Side-chain swaps in a nanobody against the DnaJ J domain

The target is the J domain of the chaperone DnaJ from Acholeplasma laidlawii: DYYDVLGISKSASQDEIKKAYRSLAKKYHPDVSKEKDAETKFKEVQEAYDVLNDSNKKAQYDRFG

The starting nanobody, numbered sequentially rather than by an antibody scheme, is: QVQLQESGGGLVQAGGSLRLSCKASGIILSNYSVTWYRQAPGKERELVALISRAGMTDTVDSVKGRFTISRDNVQNTVYLEMNNLKPEDTAVYYCNAFTKLRGAEYWGQGTQVTVSS

Co-folded model of the target and the binder:
Amino acid sequence: DYYDVLGISKSASQDEIKKAYRSLAKKYHPDVSKEKDAETKFKEVQEAYDVLNDSNKKAQYDRFG
Amino acid sequence: QVQLQESGGGLVQAGGSLRLSCKASGIILSNYSVTWYRQAPGKERELVALISRAGMTDTVDSVKGRFTISRDNVQNTVYLEMNNLKPEDTAVYYCNAFTKLRGAEYWGQGTQVTVSS
Repeated sequence: DYYDVLGISKSASQDEIKKAYRSLAKKYHPDVSKEKDAETKFKEVQEAYDVLNDSNKKAQYDRFG
Repeated sequence: QVQLQESGGGLVQAGGSLRLSCKASGIILSNYSVTWYRQAPGKERELVALISRAGMTDTVDSVKGRFTISRDNVQNTVYLEMNNLKPEDTAVYYCNAFTKLRGAEYWGQGTQVTVSS
């Protein structure tokens, strides 16, 4: 689930979502990590943020998964 | 059947420009993050640029300021505009469409870019 991807609670504030995203995106960035699993995690982190940082997409995700 | 088709590669002199295209059929690319990778002979494939489903972009430091990734949802196509090309950019370039939500990942066949000095 996208909350697990960002390592945050489903009740996380928008500030907590942004902070988690910035931290994980830096950690898994291709320039920082060269492991293959990091690339997949980087993509997953980006996808989670695309959904959770948009209020409409987040609401739809929370209802339907 | 899902297909990603890269095009636009070729031979170009150092300092030149190319625009690569990744056109999809069988999926709607705007539902995926799209990544350009490249692989030089004898080297591991490396991520070069990404565009997320929301249109956020990222590029690796070695190509930052020279390569731009973009998406045209009407054409179901993602582009990689490559400027100020260097011999070290020589590689086969692959596009990749990925989504965690559906557990789906697709690869193109690749297009050769050769930059002569």

All structures and outcomes described here come from computation, not from measurement.

The first mutant is T99->S + K100->L + E105->D, all in CDR3. In the starting design, T99 hydrogen-bonds to target E47, and E105 forms a salt bridge with target K43. K100 lies against target V5 and E44, pairs its charge with E44 and makes a backbone hydrogen bond to E47. The mutant scores above the start and becomes the incumbent, the design on which further swaps are made. L100 keeps the backbone bond and rests against target Y2 and E44, while S99 and D105 only graze their partners and binder A54 loses its backbone bond to target D50. Nonpolar packing may be worth more here than exposed salt bridges, but no one swap can be credited.

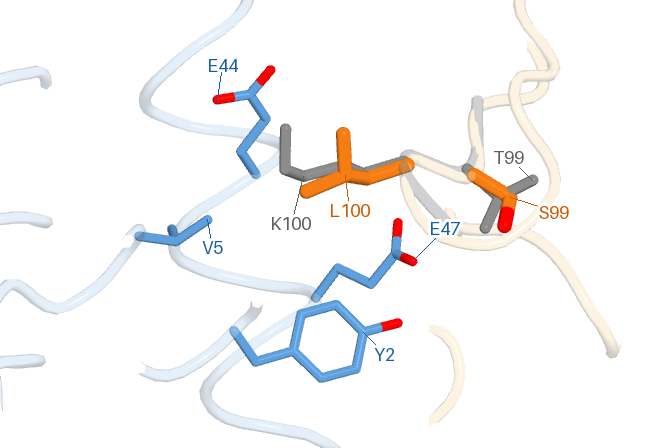
K100->L and T99->S near target Y2, V5, E44 and E47, with old side chains in gray, new ones in orange and target residues in blue. These views use one predicted model apiece and draw its polar contacts as dashes; the description keeps to bonds found in a majority of the models.

F98->D replaces a CDR3 ring that lies across T40, K43 and E44 on a target helix. The swap is predicted to be strongly deleterious, and no reliable model of the complex emerges. Aspartate probably fails both by removing a broad packing surface and by bringing negative charge toward target E44.

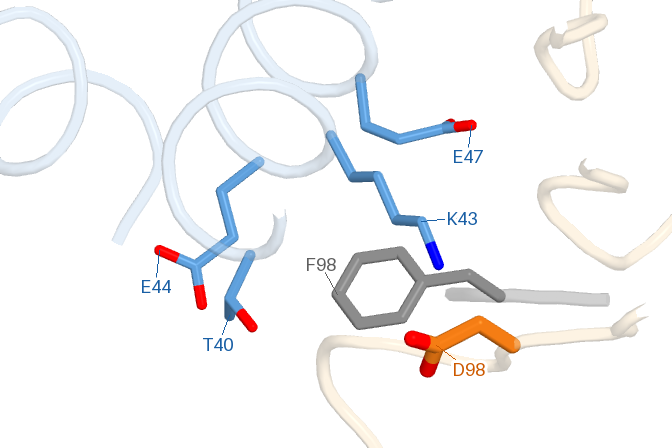
F98->D beside target T40, K43, E44 and E47.

D58->L + N96->Y + L100->S spans CDR2 and CDR3. D58 hydrogen-bonds to target H29 and touches F42, N96 hydrogen-bonds to target K43, and L100 contacts target Y2 and E44. This mutant scores far below the incumbent and cannot be placed with confidence. Lost hydrogen bonds, crowding by tyrosine and the removal of leucine could each contribute.

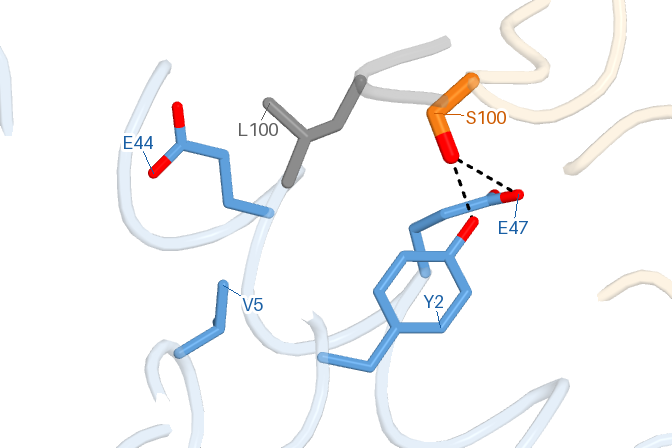
L100->S with target Y2, V5, E44 and E47.

In CDR2, A54->R lengthens a small residue that sits against target D50. The result scores below the incumbent. R54 keeps that contact and gains a salt bridge to target D54, but it also approaches the positive target K57, and binder M56 loses contact with target Y21. Repulsion and lost packing plausibly outweigh the new charge pair.

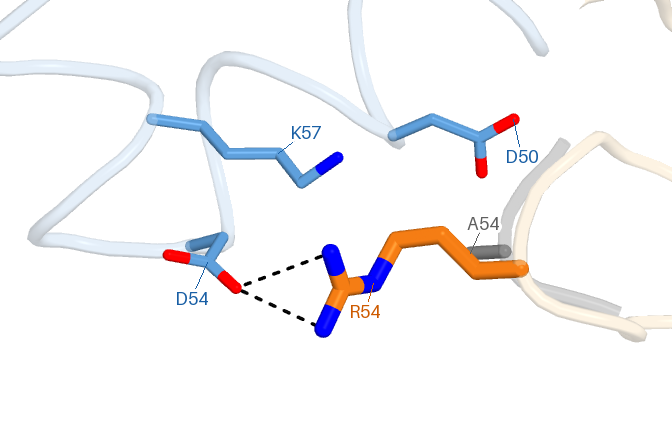
A54->R among target D50, D54 and K57.

L100->G removes the CDR3 side chain that meets target Y2 and E44. On its own, this swap is predicted to be highly deleterious. The backbone bond to target E47 survives, and binder L50, S99 and L101 gain contacts with target K43, E47 and Y2, respectively, without making up the loss. Position 100 therefore seems to need a side chain for packing, although glycine may also make the loop too flexible.

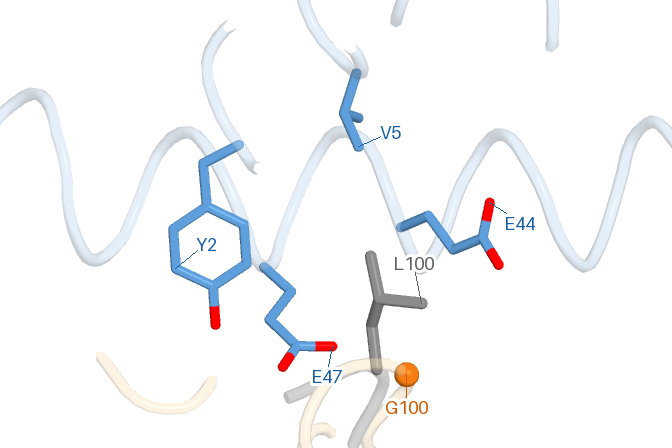
L100->G facing target Y2, V5, E44 and E47.

The mutant L50->T + S52->R + D105->Y alters two CDR2 residues, L50 against target F42 and S52 hydrogen-bonded to target D50, along with a CDR3 residue that just brushes target K43. It scores far below the incumbent. With no dependable pose, the cause is uncertain: arginine may be too large for the serine's place despite its complementary charge, and threonine may cover F42 poorly.

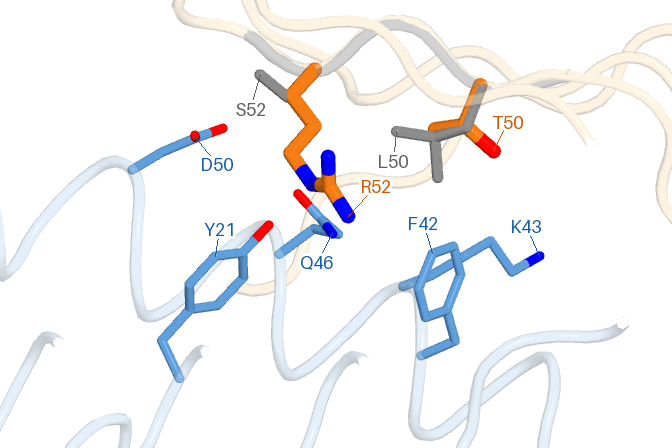
S52->R and L50->T, laid onto the incumbent's pose, with target Y21, F42, K43, Q46 and D50.

S52->A + R53->Y + L100->F changes both CDR2 and CDR3. S52 hydrogen-bonds to target D50, R53 does so through its backbone, and L100 leans on target Y2 and E44. The combination is predicted to be deleterious. New packing is plentiful: A52 meets target Q46, Y53 meets target D50 and K57, and F100 adds target V5. However, the serine's hydrogen bond disappears, binder M56 leaves target Y21 and Y49, and binder Y37 no longer packs against target E39. These losses may outweigh the gains.

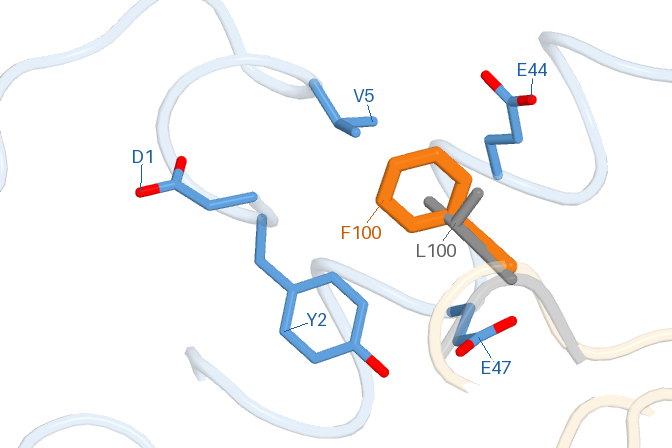
L100->F near target D1, Y2, V5, E44 and E47.

F98->W enlarges the CDR3 ring that covers target T40, K43 and E44. The mutant scores below the incumbent. Tryptophan retains only the K43 contact, and binder L100 trades target Y2 for K43 and E47. An aromatic ring apparently preserves the complex better than aspartate does, but the larger ring seems to fit this stretch of helix less well than phenylalanine.

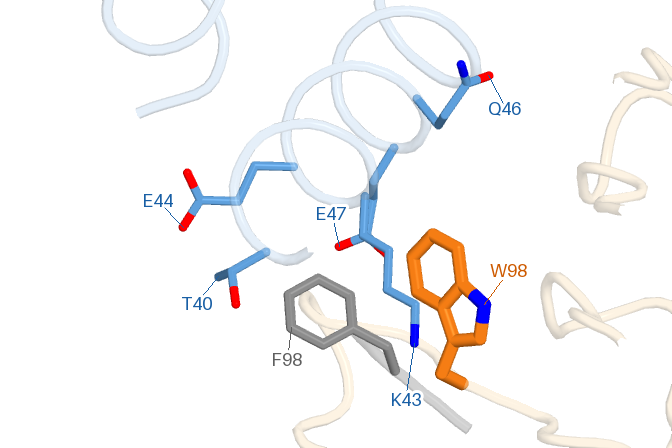
F98->W against target T40, K43, E44, Q46 and E47.

L50->E + M56->T + F98->D puts polar groups in place of nonpolar ones. In CDR2, L50 touches target F42 and M56 touches target Y21 and Y49, while F98 occupies its patch around target K43. The prediction is strongly deleterious, with no trustworthy arrangement of the two chains. Because F98->D alone does similar damage, little can be learned about the other swaps.

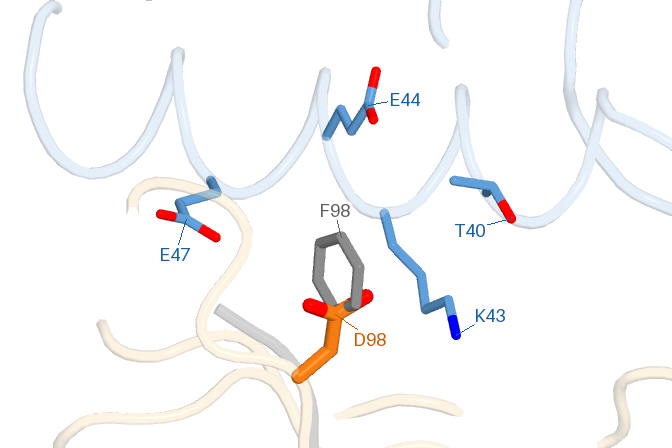
F98->D, superimposed on the incumbent's pose, with target T40, K43, E44 and E47.

F98->I + S99->G + L100->R rewrites consecutive CDR3 residues, of which F98 contacts target T40, K43 and E44, S99 skims target E47, and L100 reaches target Y2 and E44. This mutant scores far below the incumbent, and its placement is unresolved. Loss of the ring is a likely contributor, though a looser backbone or the added charge may matter too.

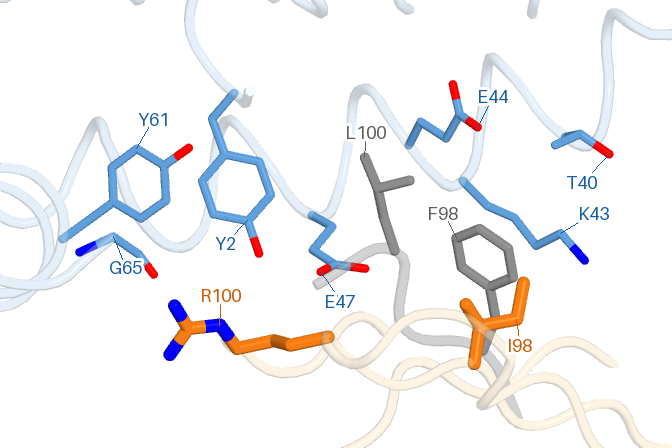
F98->I and L100->R, laid onto the incumbent's pose, with target residues including Y2, K43, E44 and E47.

R53->A shortens a CDR2 residue whose only contact is a backbone hydrogen bond to target D50. The swap is predicted to be beneficial and is carried forward in a new incumbent. A53 keeps the bond, while binder A54 regains its backbone bond to D50 and binder S99 hydrogen-bonds to target E47. The arginine side chain seems dispensable, and removing it may let the loop settle more closely around D50.

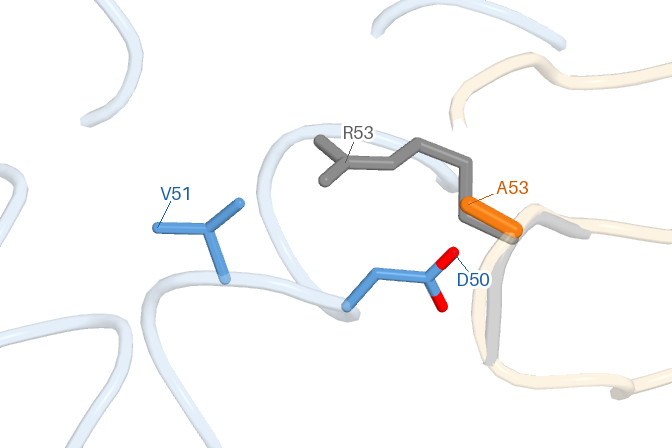
R53->A next to target D50 and V51.

In S33->Q + L50->V + S52->Y, the CDR1 residue S33 has no steady partner, whereas L50 contacts target F42 and S52 touches target Q46 and hydrogen-bonds to D50. Together the swaps score far below the incumbent and yield no convincing complex. As in the earlier mutant that shrinks position 50 and enlarges position 52, lost packing and crowding are plausible causes that cannot be separated.

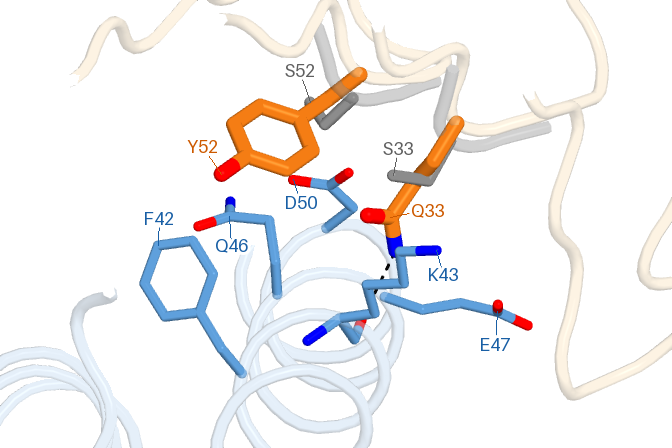
S52->Y and S33->Q with target F42, K43, Q46, E47 and D50.

T57->I changes a CDR2 residue with no lasting contact to the target. It is predicted to be neutral, so the incumbent keeps threonine. Isoleucine finds no partner either, which probably explains why the added hydrophobicity makes little difference.

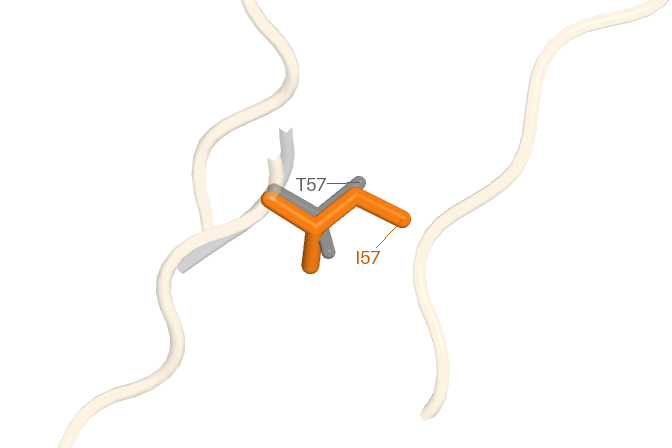
T57->I, with no target residue near enough to be drawn.

S33->V + V34->T + M56->R combines swaps at two CDR1 residues lacking steady contacts with one at the CDR2 methionine that rests on target Y21 and Y49. The mutant scores above the incumbent and replaces it. R56 gives up Y21 but stays against Y49, forms a salt bridge with target D50 and hydrogen-bonds to both the side chain and the backbone of target Q46. V33 packs against target K43 and E47, T34 remains unengaged, and binder L50 takes over from S52 in touching Q46. Arginine plausibly suits this site because its long stem can lie along a ring while its tip reaches polar partners, but the gain may also come from CDR1.

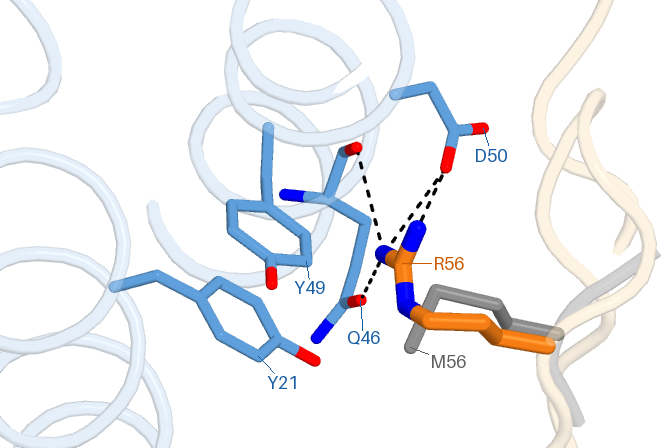
M56->R among target Y21, Q46, Y49 and D50.

F98->L exchanges the ring over target T40, K43 and E44 for an aliphatic side chain. The effect is predicted to be severely deleterious, and the nanobody has no well-defined position on the target. Hydrophobicity alone thus appears insufficient. A flat ring may be needed to lie along the hydrocarbon stems of K43 and E44, consistent with the milder penalty for tryptophan.

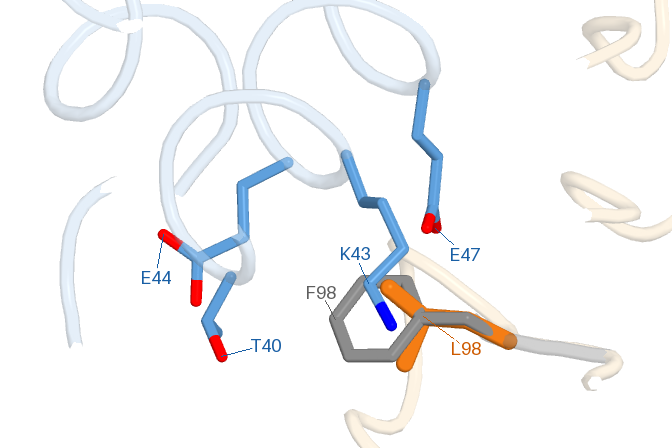
F98->L, overlaid on the incumbent's pose, with target T40, K43, E44 and E47.

R56->M + D58->I + L100->K restores two starting residues and replaces a CDR2 aspartate. In the incumbent, R56 engages target Q46, Y49 and D50, D58 hydrogen-bonds to target H29, and L100 contacts target E44 and, by its backbone, E47. The mutant scores far below the incumbent. M56 returns to target Y21 and Y49, K100 recovers its salt bridge to target E44, and I58 touches target F42 without bonding to H29. The lost polar contacts at positions 56 and 58 are a likely cause, although none of the swaps is tested alone.

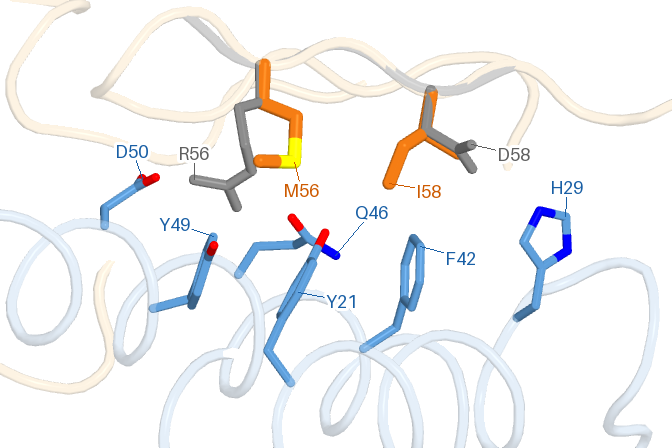
R56->M and D58->I with target Y21, H29, F42, Q46, Y49 and D50.

The best design overall carries S33->V + V34->T + R53->A + M56->R + T99->S + K100->L + E105->D. It scores far above the start, and its interface is predicted with confidence.

Its sequence is: QVQLQESGGGLVQAGGSLRLSCKASGIILSNYVTTWYRQAPGKERELVALISAAGRTDTVDSVKGRFTISRDNVQNTVYLEMNNLKPEDTAVYYCNAFSLLRGADYWGQGTQVTVSS

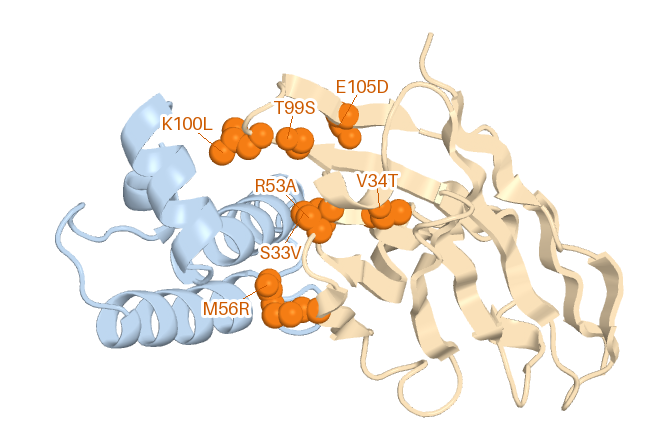
The whole final complex, with the target in pale blue, the binder in pale orange and side chains that differ from the start as orange spheres.

The predictions favor a binder that covers the target helix from E39 to D50 with closely fitted side chains. The clearest preference is for phenylalanine at binder position 98, over target T40, K43 and E44. Binder position 100 needs a side chain that packs against target E44, with leucine present in every improved design. Around target D50, the favored CDR2 has a hydrogen-bonding serine at 52, alanines at 53 and 54 that bond through their backbones, and arginine at 56. The binder's V33 against target K43 and E47, L50 against F42 and D58 bonded to H29 also belong to the favored set, though their support, like that for S52 and R56, comes only from combined swaps. Binder Y37 and N96 hydrogen-bond to target K43, and framework residues L47, V60 and D61, never varied, meet the target loop at P30 and D31.

The predictions disfavor a nonaromatic or larger residue at binder position 98, glycine at 100, and arginine at 54 near target K57. More tentatively, they disfavor bulk at 52, smaller or polar residues at 50 and nonpolar residues at 58. Although this target surface is rich in charge, a new salt bridge is no assurance of better predicted binding, and it seems most useful when the surrounding packing and hydrogen bonds are preserved.